Side-chain changes in a minibinder for a Knr4/Smi1-like protein

The target is a Knr4/Smi1-like domain-containing protein from an Actinomycetota bacterium.

Target sequence: MLASSARSGQSARVSDESVEQALSICEGHANGHYAGPRSELIPAAEAALGFSFPPSYRQFIERLGAGSIGSFEVYGLTGQPFTGVVPDAVGRTLHDRNGPSRLPHTMLIIGSDGMGGDYVLDVSKGAEPPVEVWEGGRSVPGQQLERVGVSFGSWLLENVRIQART

Starting binder sequence: MTEQEKKIKEYDKIAKEIAKKLLNEEELEAEREELKKIVGGDSGLLAIFWSALRRHFYYEQRKRELRKRR

Predicted starting complex, target first:
């Protein structure tokens, strides 16, 4: 089976350790604002999206749900119905699948770059896919996207470390 | 429109006003009761409110900094 081959890349191992370290920083820092654990919403979210969350992103949902630390925000699960209002990832993702963004159905929107792009995880690219940028209205399916993190866990860790120093 | 959707729109309006008052160093007297309801309410809606507050605060702050340039 291919589950262990997803770890043949350095990013999969780094992601596992990175997400736990990132979540510990988030939980220990006073300037975090989170929806709280949302494990109970995961089956409905995955059913609505048509794919399973990467394990590191699932851990984020289970511990924090959705939210921010300082100026860094990560979309996740806030409640039902899924609304399309950030930081709700599911409603936002479904909205962009059905609109002019043409968001591929394998992608999950997890944040904004603040410059017209969205951070995405594309589950077709492995069990712990890289974090990439999708520019709604400009990006097209099949395009090679800018990678800004080797995995969700390492991307999360790098960004929360920046916020924890300020 | 659902009850949730009405609250989200209401929260966005409140967040916008609070962001402006915070940057103006104004007291939040008129907002006190509503803030207590938001803070004591549903944690998912609170996360949405906080996100809206952050966006309005940074947007307004950037606008003011650009106006101060020469």

All structures and binding outcomes here are computational predictions, and none comes from an assay.

Does changing the binder's S to K at position 51 leave predicted binding intact? No, it impairs it severely. S51, in helix 3, hydrogen-bonds to the target's E73, and with lysine no reliable complex emerges. Although its charge complements E73, lysine may be too long for this spot.

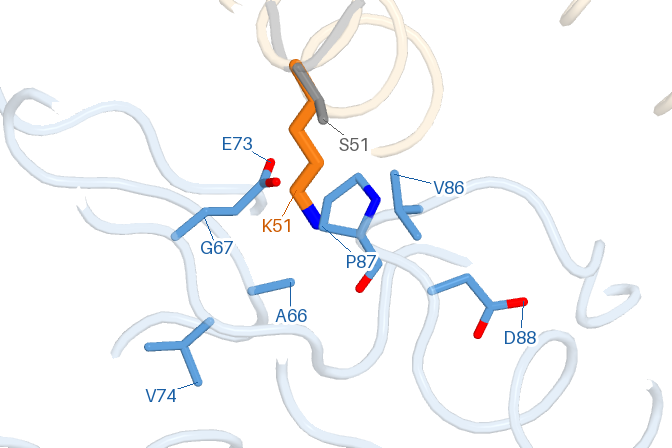
S to K at position 51, overlaid on the earlier pose near the target's E73, V86 and P87, with the old side chain gray, the new one orange and target residues blue. Only one of the repeated predictions is pictured each time, with dashes for its possible hydrogen bonds; the discussion ignores those that don't recur across predictions.

Should I expect Q to W at position 4, with G to E at position 44, to boost binding? No, expect a steep decline. Q4, in helix 1, rests against the target's P81, while G44, in helix 3, grazes its A35, R38 and T78. The variant cannot be placed with certainty. Either larger side chain might crowd the interface.

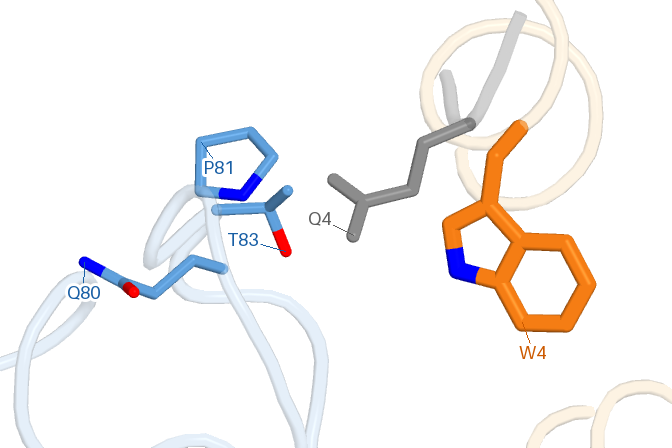
Q to W at position 4, near the target's Q80, P81 and T83.

Is Q to R at position 4 neutral for predicted binding? No, it's beneficial. Arginine keeps the contact with the target's P81, reaches G79, and hydrogen-bonds to T78 and to the backbone of T78 and P81. Its long, donor-rich side chain seems well suited to this loop. The binder's T2 and E5 also meet P81, and this variant becomes the parent sequence.

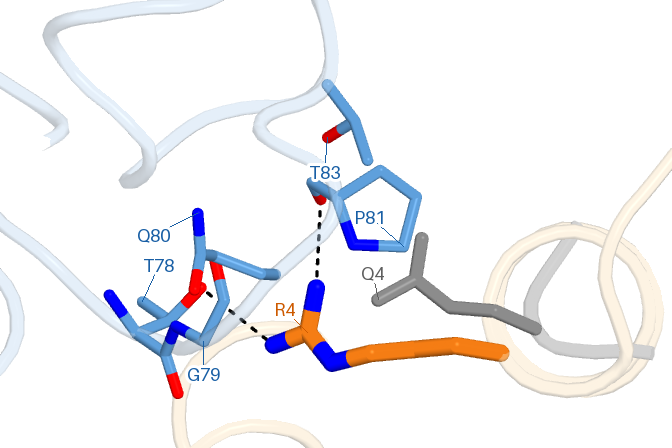
Q to R at position 4, beside the target's T78, G79 and P81.

Would R to E at position 4 be a gain or a loss for binding? A predicted loss. Glutamate still touches the target's P81 but gives up arginine's hydrogen bonds, plausibly because it cannot donate to backbone carbonyls. The binder's T2 and E5 also leave P81.

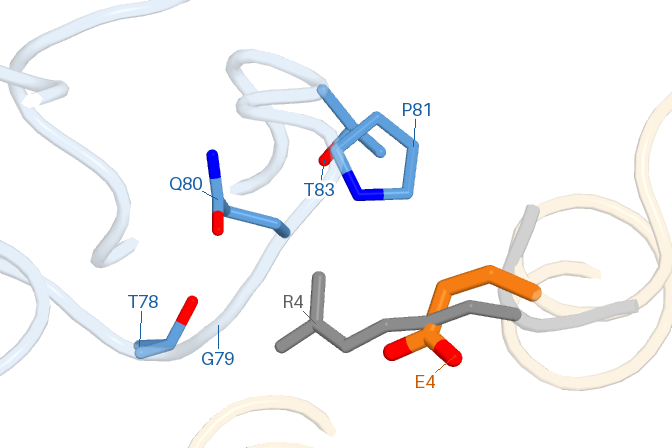
R to E at position 4, beside the target's T78, G79 and P81.

Is the interaction likely to be reinforced by E to Y at position 5 together with I to A at position 48? No, it is likely to be badly undermined. In helix 1, tyrosine trades the target's P81 for T83 and V85. In helix 3, alanine loses isoleucine's contact with the target's T78 and only skims V86 and P87. It may leave a gap, though the two effects cannot be separated.

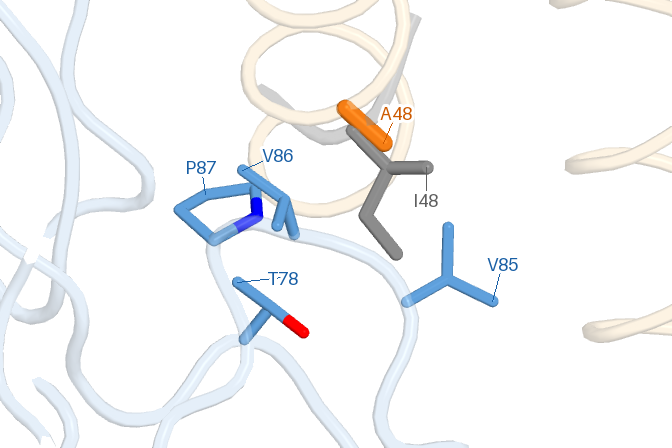
I to A at position 48, near the target's T78, V86 and P87.

Would A to I at position 47 hurt how this binder sticks? No, it is predicted to help. Alanine, in helix 3, reaches only the target's A35, whereas isoleucine also fits against H33, Y34, G67, T78 and P87. The branched hydrocarbon appears to fill a hollow that alanine leaves open. I47 joins R4 in the parent sequence.

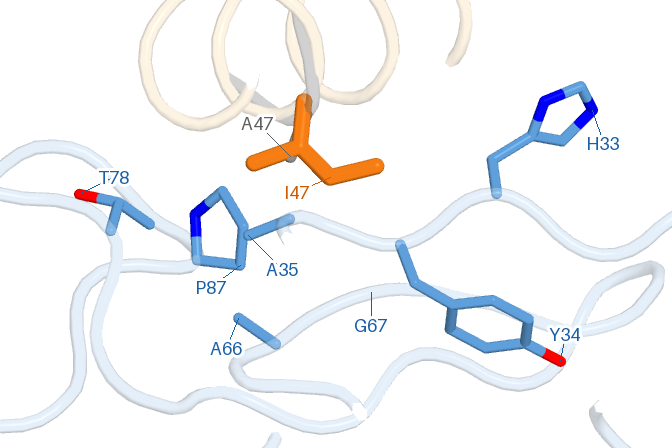
A to I at position 47, among the target's H33, Y34, A35, G67, T78 and P87.

Does E to K at position 5 leave predicted binding intact? No, it impairs it. Glutamate now only brushes the target's P81, and lysine makes fuller contact there, so the contacts do not explain the decline.

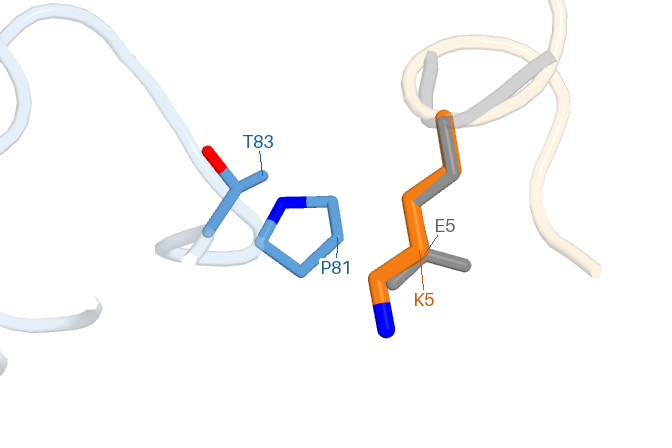
E to K at position 5, near the target's P81 and T83.

Should I expect T to S at position 2 to boost binding? No, expect essentially no change. Both side chains lie against the target's P81 from the loop before helix 1, suggesting that threonine's extra methyl matters little. The parent sequence keeps T2.

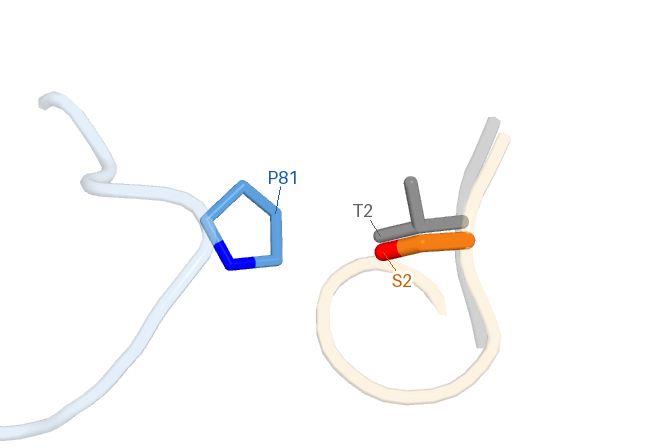
T to S at position 2, next to the target's P81.

Is I to Y at position 47 neutral for predicted binding? No, it's detrimental. Tyrosine keeps most of isoleucine's neighbors and adds hydrogen bonds to the target's E73 and the backbone of G67 and S68. However, it loses the target's T78, and the binder's I8 comes away from T83 and V85. The large ring may shift the binder at a cost the new bonds do not repay.

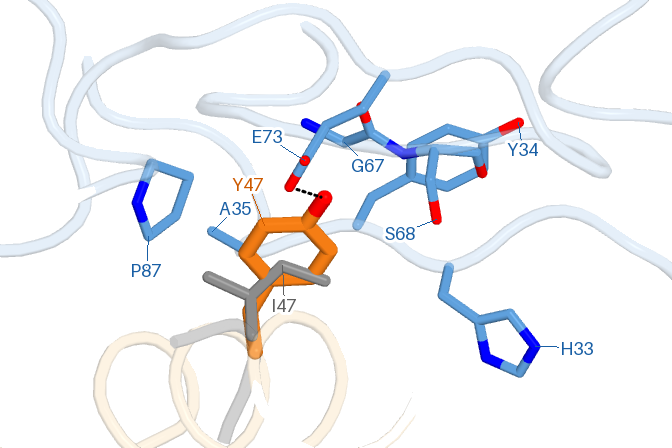
I to Y at position 47, near the target's H33, G67, S68 and E73.

Would R to K at position 4 be a gain or a loss for binding? A predicted loss. Lysine lies against the target's Q80, giving up arginine's hydrogen bond to T78 and its contacts with G79 and P81. Positive charge alone seems insufficient, and the reach and shape of arginine's guanidinium group probably matter.

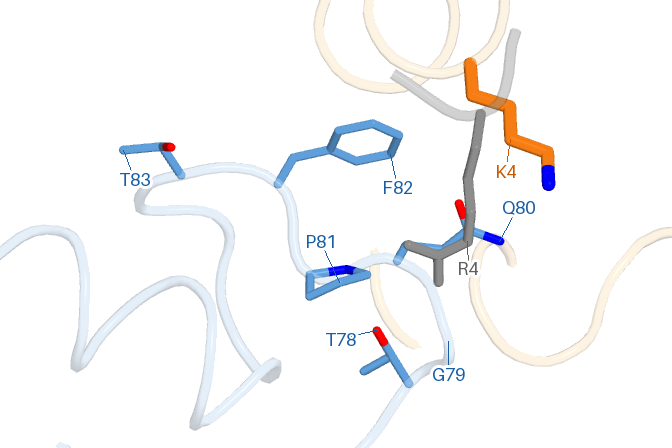
R to K at position 4, beside the target's loop from T78 to T83.

Is the interaction likely to be reinforced by L to F at position 23 together with R to Y at position 32? Yes, likely reinforced. Position 23, in a binder loop, has no lasting target contact with either residue. In helix 2, R32 has none either, but Y32 settles against the target's H33. The binder's E29 now hydrogen-bonds to H33 and touches N31, while a few contacts with the target's P81 and P87 fade. The tyrosine is a plausible contributor, but neither change is tested alone. Both enter the parent sequence.

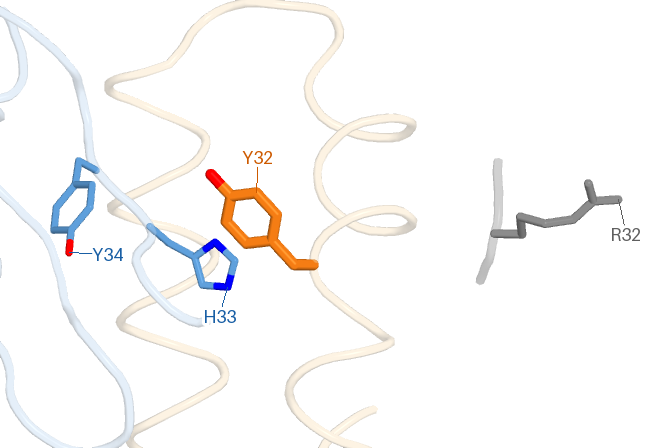
R to Y at position 32, with the old binder overlaid on the new pose, near the target's H33 and Y34.

Would I to L at position 48 hurt how this binder sticks? Yes, it's predicted to hurt a great deal. Leucine still meets the target's T78, and the binder's T2 and R4 gain contacts on that loop, but its E29 and Y32 lose their hold around the target's H33. The different branching may tilt the binder away from that patch.

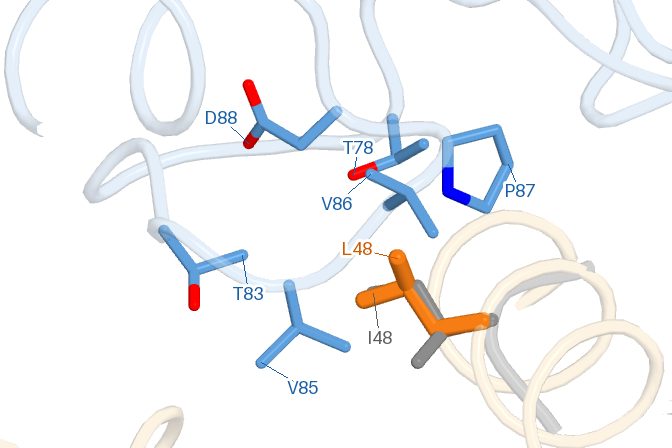
I to L at position 48, near the target's T78, V85, V86 and P87.

Does E to D at position 29 leave predicted binding intact? Yes, essentially untouched. The shorter aspartate, in helix 2, loses the hydrogen bond to the target's H33 and only grazes N31, so that bond appears dispensable. The salt bridge from the binder's R54 to the target's E73 also drops out. The parent sequence keeps E29.

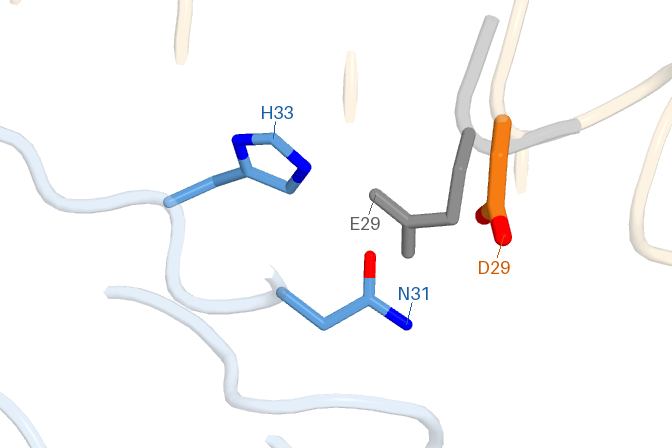
E to D at position 29, near the target's N31 and H33.

Should I expect Y to V at position 32 to boost binding? No, expect a sharp decline. Valine loses tyrosine's contact with the target's H33, and the binder's E29 lets go of N31 and H33. Valine is probably too short and is also less comfortable in a helix. This supports a role for Y32 in the earlier paired change.

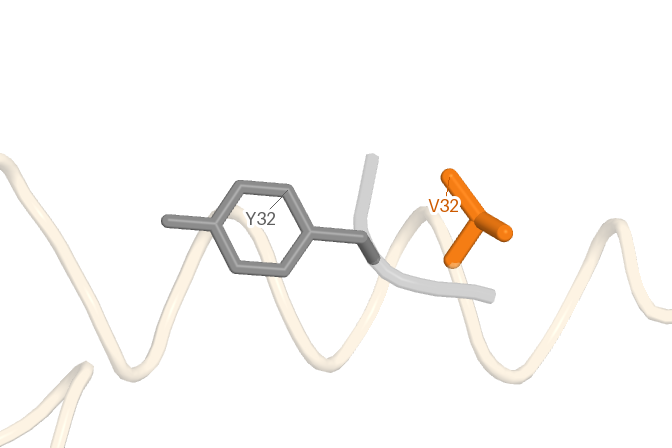
Y to V at position 32, with the old binder overlaid on the new pose and no target residue close enough to draw.

Is R to Y at position 54 neutral for predicted binding? No, it's strongly detrimental. Arginine, in helix 3, forms a salt bridge with the target's E73, hydrogen-bonds to the S71 backbone and lies along S68 and S71. Tyrosine merely touches S71, and the binder's E29 and Y32 lose their contacts too. Since the previous aspartate variant tolerates losing the salt bridge, arginine's wider fit probably matters along with its charge.

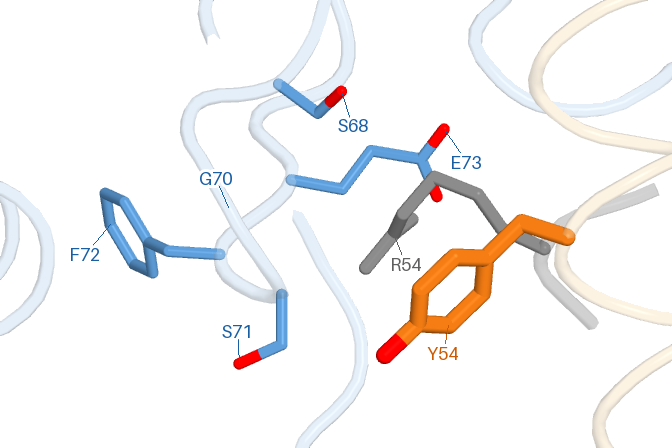
R to Y at position 54, near the target's S68, S71 and E73.

Would I to Q at position 47 be a gain or a loss for binding? A large predicted loss. Isoleucine nestles among the target's H33, Y34, A35, G67 and T78, whereas glutamine yields no dependable bound arrangement. Burying a polar amide here is probably costly.

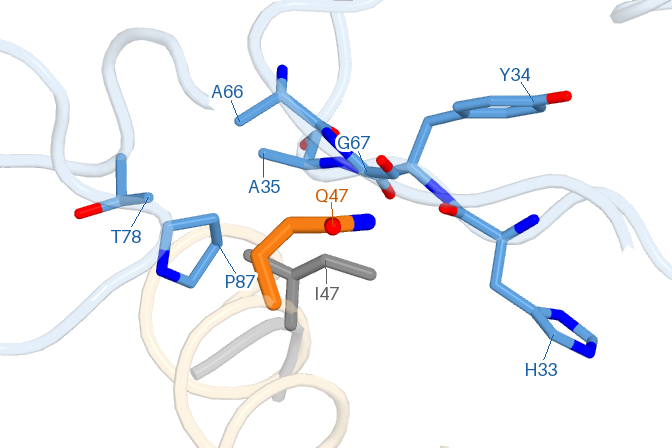
I to Q at position 47, overlaid on the earlier pose among the target's H33, Y34, A35, G67 and T78.

Is the interaction likely to be reinforced by I to L at position 48 together with S to N at position 51? No, it is likely to be severely undermined. In the parent sequence, I48 touches the target's T78, and S51 hydrogen-bonds to E73 beside P87. The variant has no trustworthy placement. Leucine alone already does great damage, so asparagine's share is unknown.

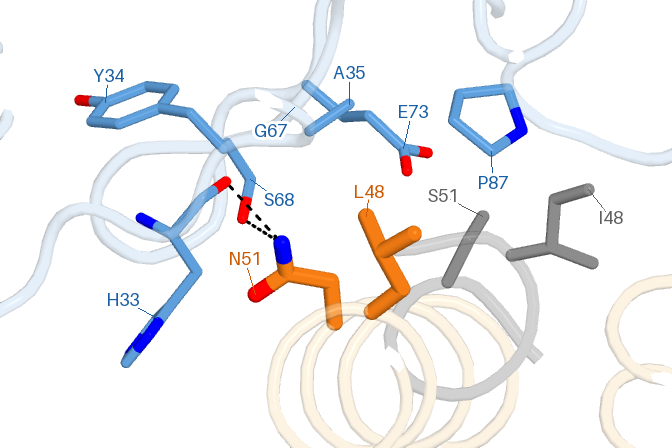
S to N at position 51 and I to L at position 48, with the target's H33, S68, E73 and P87 drawn.

The best design comes from round 11 and carries R4, F23, Y32 and I47. It is predicted to bind far better than the start, with a confidently modelled interface.

Final binder sequence: MTEREKKIKEYDKIAKEIAKKLFNEEELEAEYEELKKIVGGDSGLLIIFWSALRRHFYYEQRKRELRKRR

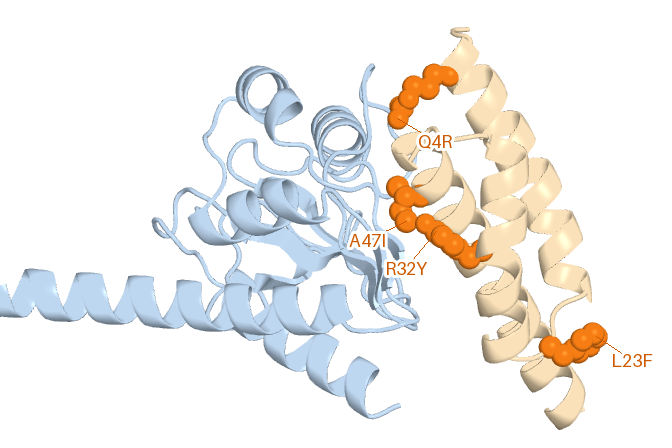
The whole final complex, with the target pale blue, the binder pale orange and side chains that differ from the start as orange spheres.

So what does this target want from a binder? The predictions favor a closely fitted helix 3: a mid-sized, branched hydrophobe at 47 beside the target's H33 to A35, isoleucine at 48 against T78, a small hydroxyl at 51 for E73, and arginine at 54 for S71 and E73. On the flanks, they favor arginine at 4 along the target's T78 to P81 loop and tyrosine at 32 against H33. The binder's I8, S43, W50, R55 and Y58 also make contact but are never varied, and the value of F23 is unresolved.

Positions 2 and 29 tolerate the conservative changes tried. The predictions argue against tyrosine or glutamine at 47, leucine at 48, lysine at 5 or 51, lysine or glutamate at 4, valine at 32 and tyrosine at 54. On this surface, shape appears to count for more than simply adding hydrogen bonds or matching charges.